Scientist: The target is a PemK/MazF family toxin from a type II toxin-antitoxin system of Sphingomonas.

Target sequence: MALTRGDVVLVAEGKPRPVVIIQSDSLPTPDAVLICPLTSFLIDAPIYRPTIGPSATNGLIVTSQLMLDRVTPARRTRIDRAIGRLSDPDMERLALALIVLLDLVG

Starting minibinder: DEEILKELEEFVKKADIETYEELIKFFSFFLKAYREAKKKGEKKLSKEIKELLYEAIEKFAEKNPGGFDWYIILQQLEDAFDELDDDDDDDDD

The predicted pose of the binder on its target:
Amino acid sequence: MALTRGDVVLVAEGKPRPVVIIQSDSLPTPDAVLICPLTSFLIDAPIYRPTIGPSATNGLIVTSQLMLDRVTPARRTRIDRAIGRLSDPDMERLALALIVLLDLVG
Amino acid sequence: DEEILKELEEFVKKADIETYEELIKFFSFFLKAYREAKKKGEKKLSKEIKELLYEAIEKFAEKNPGGFDWYIILQQLEDAFDELDDDDDDDDD
């Protein structure tokens, strides 16, 4: 399965869970890909838990938050299927939030 | 308690799900009620809301089995409920 940054996919480490592929397309790694988990357990943390509304484009059915504090590798063999893509504005929000969270400007 | 279940049952009866947006609105309504019941500690109500939602999905899938990817819908719902239920010992995987 071809995986592109911004894809929303189900990862099956047990029960399938939605995540976003965040790894650069120009920097492929062989065994794993960096992902950002999505959660429906909503908290008031707009910097490291940005809220993503569901849509036909992103394939989500419930209001979710990006867990930017839980970025982790996922094994490519555990990616079940793609369900959609984050919109360009949502990917921009994700990128800016990661810059802040990781203090990349500072 | 019993009033919100009657409201949800009427919502299921009147639901005419043809678009992804309508499906999203339907789930949003149910999950809002579920979250409120969980927040108040109303375990019986939250369980009944969850059961009613799965019954409604079953009916929608029987009526229109090819209309949506019901696999990814159900996987997302199971994941959402698992996350909302983590403070309980109730594990319905």

All structures and binding effects here are computed, not measured.

In the binder's helix 2, Glu21 grazes target Ala56; in helix 4, Asp79 forms a salt bridge with target Arg17. How would you classify the Glu21 to Asp, Asp79 to Glu variant?

Colleague: Predicted neutral, so the parent sequence stays. Asp21 has no steady contact, while Glu79 keeps the charge and the salt bridge.

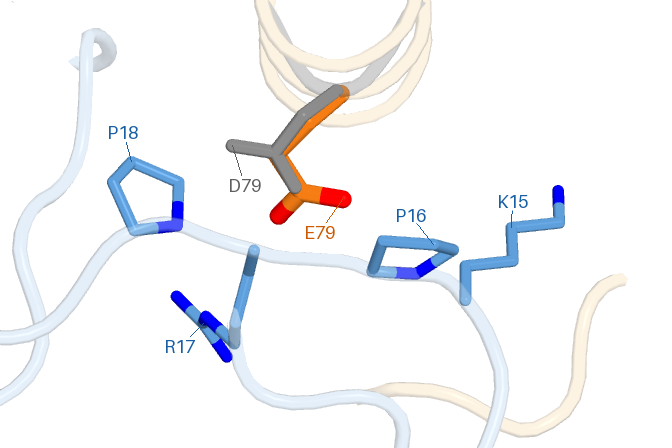
Asp79 to Glu near target Lys15, Pro16, Arg17 and Pro18, with the old side chain gray, the new one orange and target residues blue. Dashes in these pictures mark polar contacts in a single prediction; the text counts only contacts that most of the models share.

Scientist: Binder Tyr20 lies against target Ser55, Ala56 and Ile61 and hydrogen-bonds to Gly59's backbone. Binder Ile72 contacts target Leu10, Arg81 and Ile83. Where does Tyr20 to Arg, Glu21 to Gly, Ile72 to Tyr rank?

Colleague: Far below the parent in predicted binding. No reliable complex emerges, so the cause is unclear, though both interface substitutions could disrupt packing.

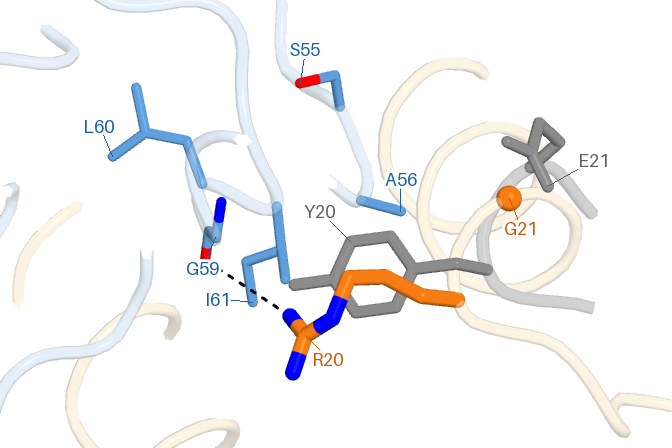
Tyr20 to Arg and Glu21 to Gly near target Ser55, Ala56, Gly59 and Ile61.

Scientist: At those same Ser55 and Arg17 sites on the target, do Tyr20 to His and Asp79 to Ala raise binding?

Colleague: They do in the prediction, and this becomes the parent. His20 hydrogen-bonds to the backbone of target Ser55 and Leu60, suggesting a compact polar ring suits that loop. Ala79 still touches Arg17, which now pairs with binder Glu83. Either substitution could be responsible.

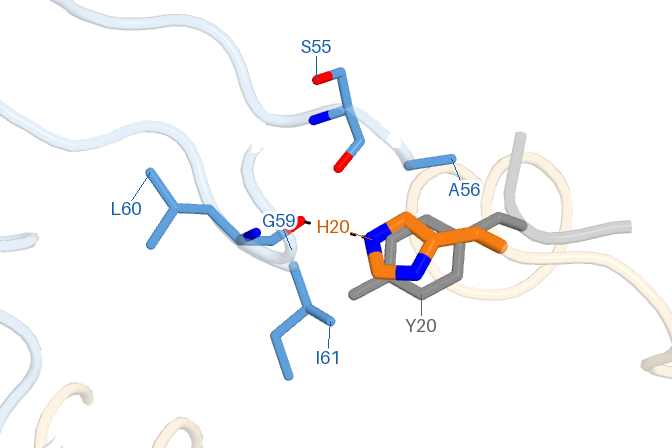
Tyr20 to His near target Ser55, Ala56, Gly59 and Leu60.

Scientist: Binder Arg35 hydrogen-bonds to the target backbone at Ser40, and binder Gln76 at Gly59 and Ile61; the tail's Asp92 is free. Classify Arg35 to Tyr, Gln76 to Leu, Asp92 to Tyr.

Colleague: Affinity-reducing, as modelled. Neither tyrosine holds a contact. Leu76 meets target Pro18, Ile61 and Ile83, but cannot hydrogen-bond, probably leaving backbone groups unsatisfied. Binder Tyr71 also loses its bond to target Asp80.

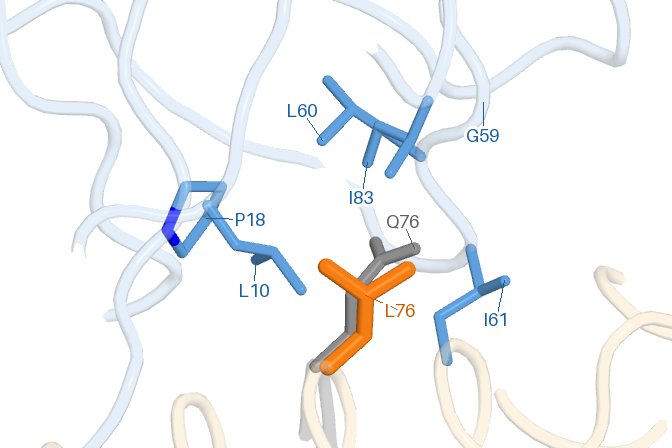
Gln76 to Leu near target Pro18, Gly59, Ile61 and Ile83.

Scientist: Binder Ile24 rests on target Pro54 and Ser55, and binder Asp82 on target Lys15. How does Ile24 to Leu, Asp82 to Ile rank?

Colleague: Below the parent, by prediction. Leu24 adds target Ile61, but binder His20 loses its hold on Ser55 and Gly59, perhaps displaced by leucine's different branching. Ile82 still touches Lys15 without complementing its charge.

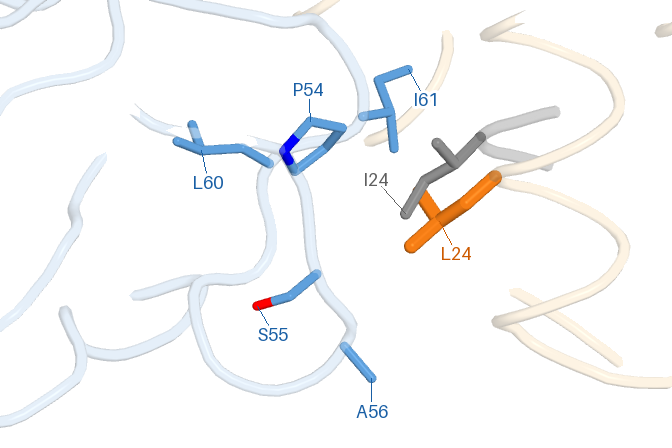
Ile24 to Leu near target Pro54, Ser55 and Ile61.

Scientist: The binder's loop residue Asp69 now only brushes target Arg81, and its Asp90 is unengaged. Do Asp69 to Phe and Asp90 to Glu raise binding?

Colleague: No, they lower predicted binding. Glu90 stays free and Phe69 lies against Arg81, but the ring may not compensate for losing a negative charge there.

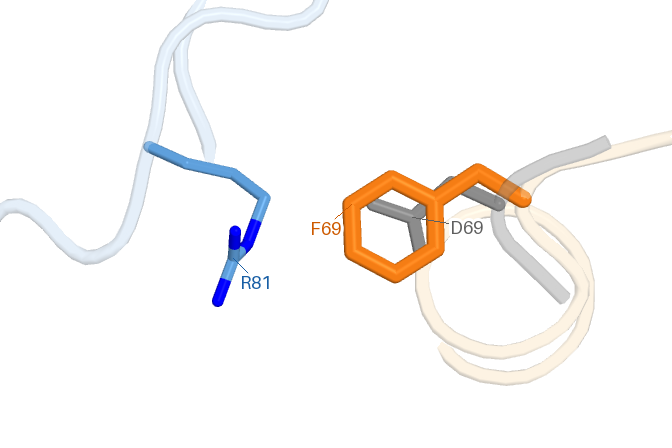
Asp69 to Phe beside target Arg81.

Scientist: Ile24 sits on target Pro54 and Ser55, while binder Glu78 and Asp88 lack steady partners. Classify Ile24 to Val, Glu78 to Ile, Asp88 to Tyr.

Colleague: Affinity-reducing in the model. Val24 trades Ser55 for target Ile61, possibly fitting less well. The others make no lasting contact, so their contribution is unclear.

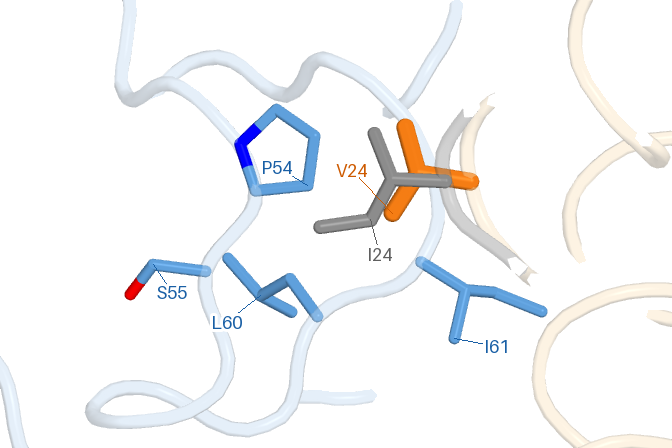
Ile24 to Val near target Pro54, Ser55 and Ile61.

Scientist: With Asp69 skimming target Arg81 and Asp92 free, where does Asp69 to Gln, Asp92 to Glu rank?

Colleague: Predicted below the parent. Gln69 hardly reaches Arg81, Glu92 stays free, and binder Tyr71 loses its bond to target Asp80. Both uncharged replacements at 69 accompany a decline, suggesting the charge helps.

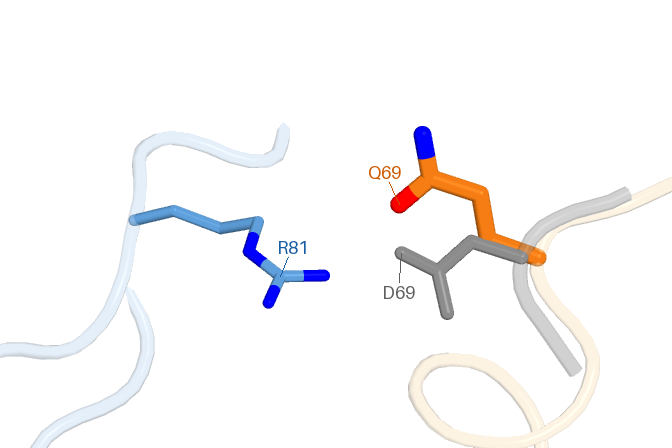
Asp69 to Gln beside target Arg81.

Scientist: Binder Phe27 contacts target Ile61, binder Ala80 grazes target Ser40 and Val62, and binder Asp93 is free. Do Phe27 to Ile, Ala80 to Lys and Asp93 to Glu raise binding?

Colleague: They don't; computed binding falls. Ile27 keeps Ile61 and Lys80 hydrogen-bonds to Ser40, but binder Leu31 loses Val62. The long lysine may crowd that patch.

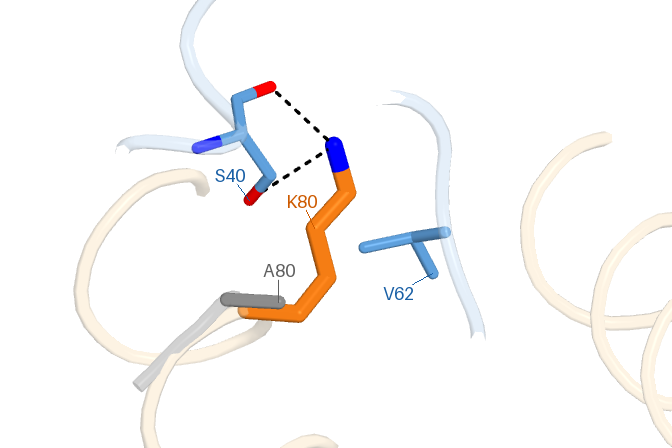
Ala80 to Lys near target Ser40 and Val62.

Scientist: Ala79 touches target Arg17, while Asp87, further along binder helix 4, has no steady partner. Classify Ala79 to Phe with Asp87 to His.

Colleague: Predicted affinity-enhancing, making it the new parent. Phe79 covers target Arg17 and Pro18, and His87 meets target Phe41. Added ring packing at either site plausibly outweighs the lost salt bridge from binder Glu83 to Arg17.

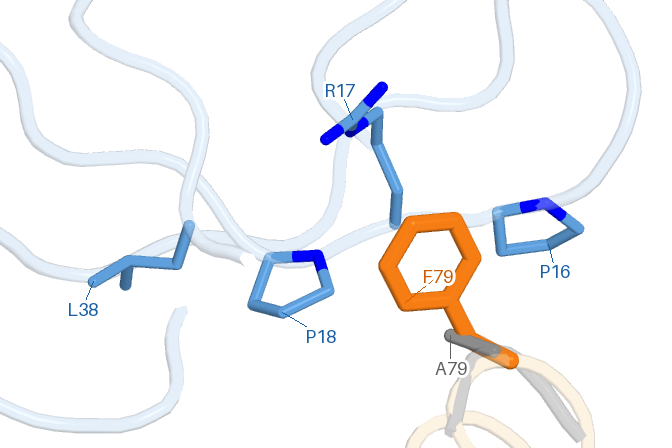
Ala79 to Phe near target Arg17, Pro18 and Leu38.

Scientist: Binder Ala33 in helix 2 and Ile57 in helix 3 have no steady target contact. Rank Ala33 to Gly with Ile57 to Ala.

Colleague: Below the parent in the model. Neither new residue engages the target, so contacts don't explain it. Glycine could loosen the helix.

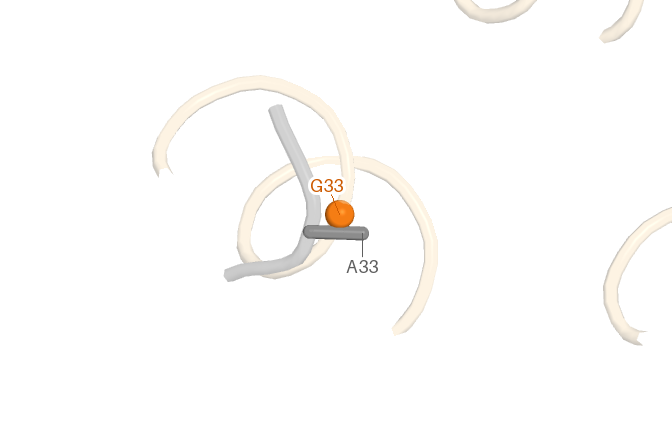
Ala33 to Gly, with no target residue close enough to draw.

Scientist: Does Ile57 to Ala raise binding when paired with Leu84 to Ile? Binder Leu84 just brushes target Phe41.

Colleague: No, predicted binding is essentially flat, and the parent stays. Ile84 loses that marginal contact. Since Ala57 is tolerated here, Gly33 looks the likelier cause of the previous decline.

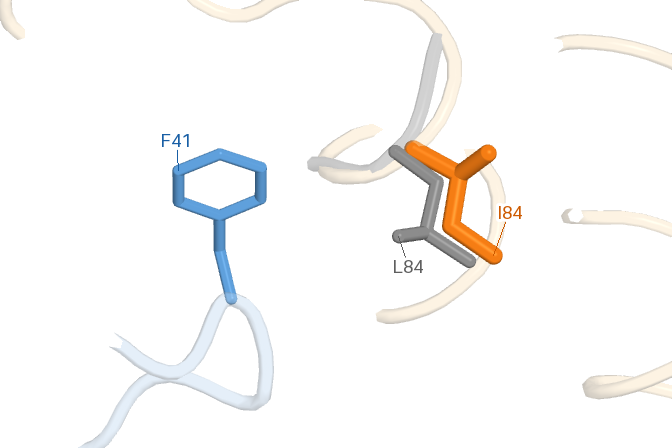
Leu84 to Ile beside target Phe41.

Scientist: Classify Glu51 to Lys with Glu55 to Lys, both at binder helix 3 positions without target partners.

Colleague: Neutral by prediction, so neither is kept. The lysines don't engage the target either, which probably explains why reversing the charges matters little.

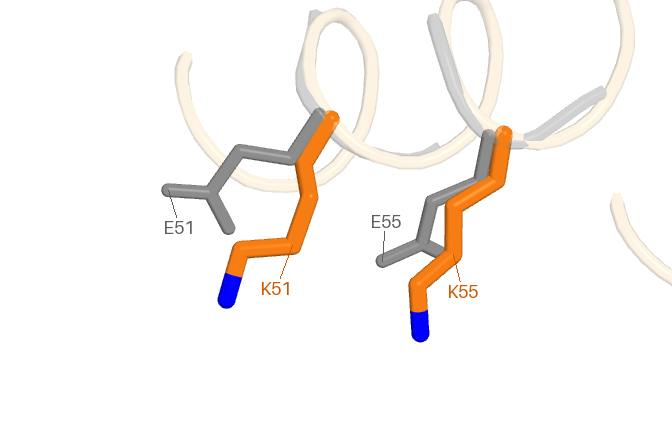
Glu51 to Lys and Glu55 to Lys, with no target residue close enough to draw.

Scientist: Binder Ile72 contacts target Arg81 and Ile83, and binder Glu83 hydrogen-bonds to target Thr39 and Ser40. Where does Ile72 to Trp, Glu83 to Thr rank?

Colleague: Far below the parent in computed binding. Thr83 touches target Phe41 but seems too short for those bonds. Trp72 shifts to target Leu10 and Asp80, and binder Tyr71 loses Asp80 and Arg81, suggesting crowding. Either could be costly.

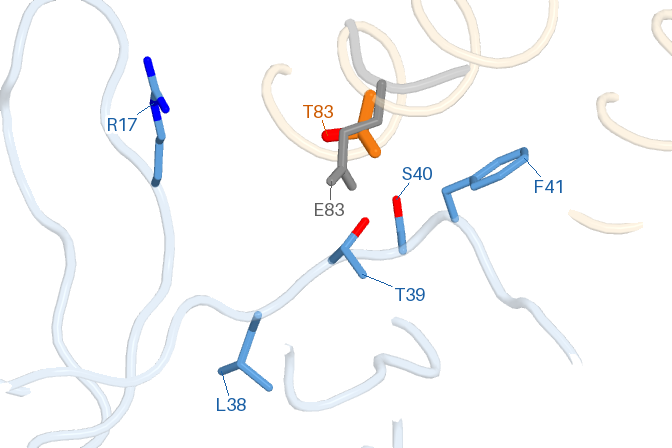
Glu83 to Thr near target Thr39, Ser40 and Phe41.

Scientist: Gln76 bonds to the backbone of target Gly59 and Ile61, and Phe79 covers target Arg17 and Pro18. Do Gln76 to Lys and Phe79 to Ala raise binding?

Colleague: No, predicted binding drops sharply, with no dependable docking position. Ala79 was tolerated earlier, so I suspect Lys76, which cannot both donate and accept hydrogen bonds as glutamine does.

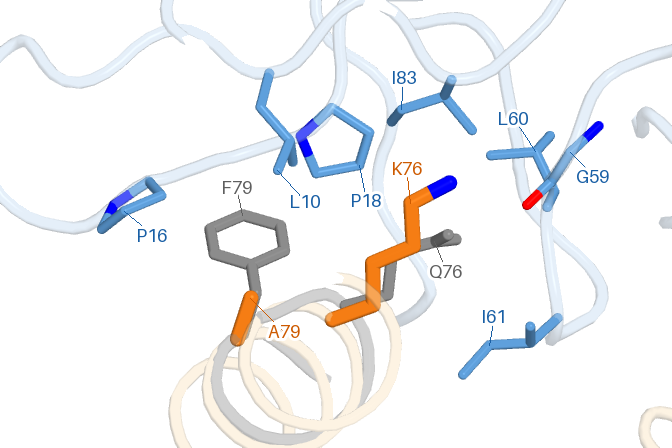
Gln76 to Lys and Phe79 to Ala, overlaid on the parent's pose near target Pro18, Gly59 and Ile61.

Scientist: Ile24 now contacts target Pro54, Ser55 and Ile61, with Phe79 still on Arg17 and Pro18. Classify Ile24 to Leu with Phe79 to Asp.

Colleague: Strongly affinity-reducing, as predicted. Asp79 regains the Arg17 salt bridge but gives up Pro18. Leu24 keeps its partners, yet binder His20 again loses Ser55 and Gly59, strengthening the suspicion that leucine disturbs it.

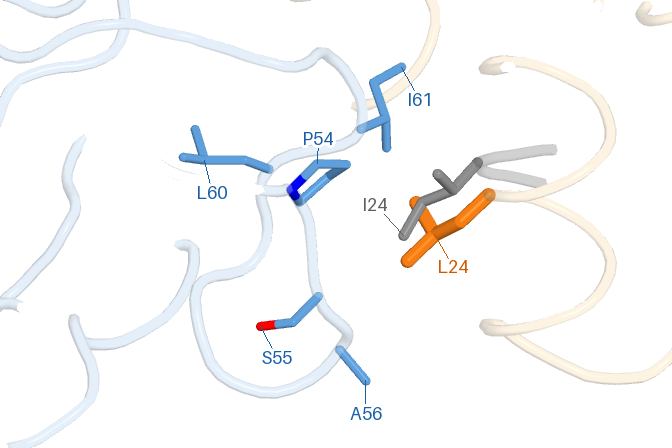
Ile24 to Leu near target Pro54, Ser55 and Ile61.

Scientist: Given Phe27 on target Ile61 and Phe79 on target Arg17 and Pro18, rank Phe27 to Tyr with Phe79 to Thr.

Colleague: Below the parent in the prediction. Tyr27 moves to target Val62, and Thr79 hydrogen-bonds to target Pro16's backbone. That bond apparently cannot replace the lost packing.

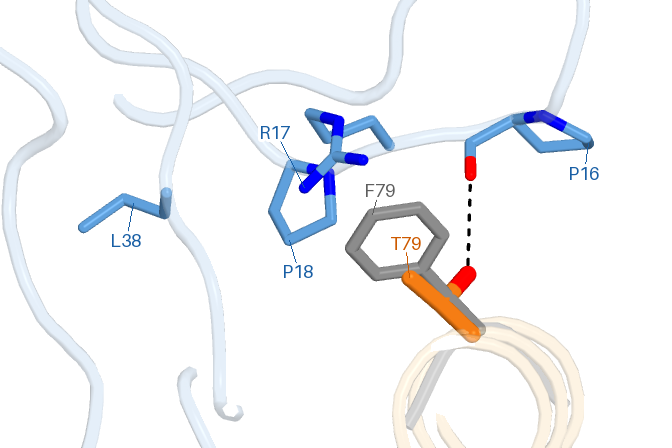
Phe79 to Thr near target Pro16, Arg17 and Pro18.

Scientist: Arg35 bonds to target Ser40, Phe79 covers Arg17 and Pro18, and Leu84 grazes Phe41. Do Arg35 to Tyr, Phe79 to Leu and Leu84 to Phe raise binding?

Colleague: No, modelled binding is about level, so the parent stays. Tyr35 disengages and Phe84 only grazes Phe41. Leu79 keeps Arg17, which pairs with binder Glu83 again. Leucine may be an adequate hydrophobic substitute, and Arg35's bond looks dispensable.

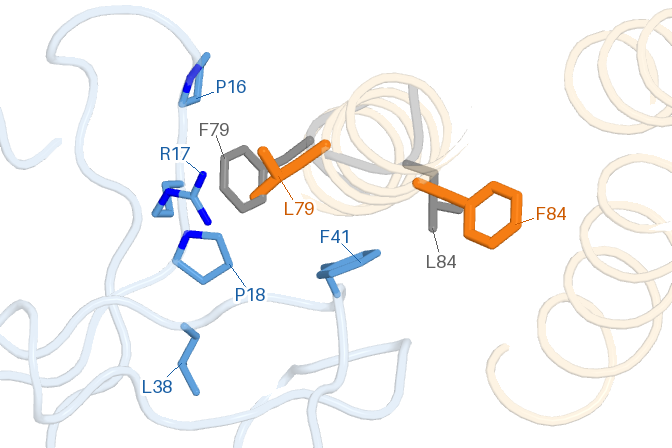
Phe79 to Leu and Leu84 to Phe near target Arg17, Pro18 and Phe41.

Scientist: Lys14 in binder helix 1 is free, Phe27 contacts target Ile61, and binder Gln75 contacts target Leu10 and Pro16. Classify Lys14 to Asn, Phe27 to Val, Gln75 to Ala.

Colleague: Predicted affinity-enhancing, and all are kept. Asn14 stays free, Val27 skims target Ile61 and Val62, and Ala75 retains only Pro16. These contacts don't explain the gain; smaller side chains might let neighbours settle better.

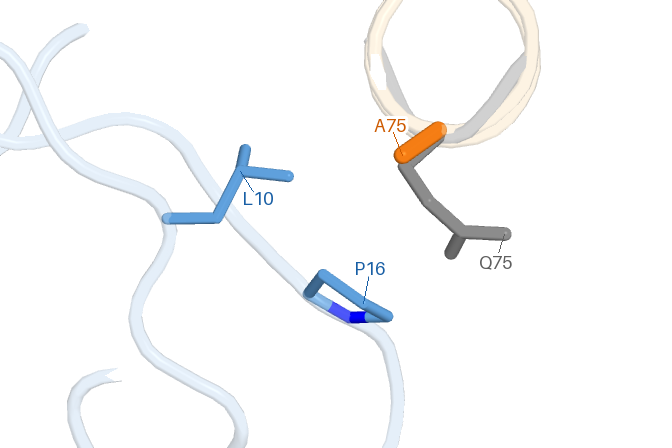
Gln75 to Ala near target Leu10 and Pro16.

Scientist: Which design is best overall?

Colleague: That one, with a confidently modelled interface and far better predicted binding than the start. It carries Asn14, His20, Val27, Ala75, Phe79 and His87.

Final sequence: DEEILKELEEFVKNADIETHEELIKFVSFFLKAYREAKKKGEKKLSKEIKELLYEAIEKFAEKNPGGFDWYIILAQLEFAFDELDDHDDDDDD

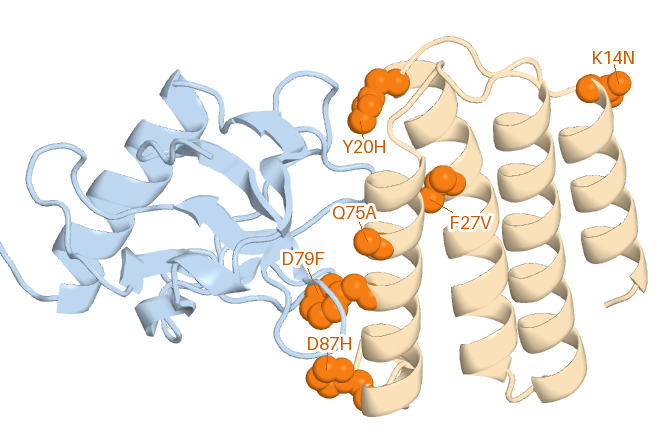
The final complex, with the target pale blue, the binder pale orange and side chains differing from the start as orange spheres.

Scientist: What does this target want from a binder?

Colleague: Substitutions came in groups, so individual preferences are inferred. On binder helix 2, the predictions favor His20 bonding to the backbone of the target's Ser55 to Leu60 loop, with Ile24 packed alongside.

On helix 4, they favor Gln76 for the target's Gly59 and Ile61 backbone, Glu83 for Thr39 and Ser40, and Tyr71 for Asp80. Hydrophobic packing comes from Ile72 on target Leu10 and Ile83, and from Phe79, or perhaps leucine, over Arg17 and Pro18. His87 adds a ring against target Phe41. Acidic residues suit the target's basic ones, with Asp69 facing Arg81, and Glu78 and Asp82 facing Lys15.

The predictions argue against large aromatics at binder position 72, leucine or valine at 24, lysine at 80, glycine at 33, and giving up the hydrogen bonds of Gln76 or Glu83.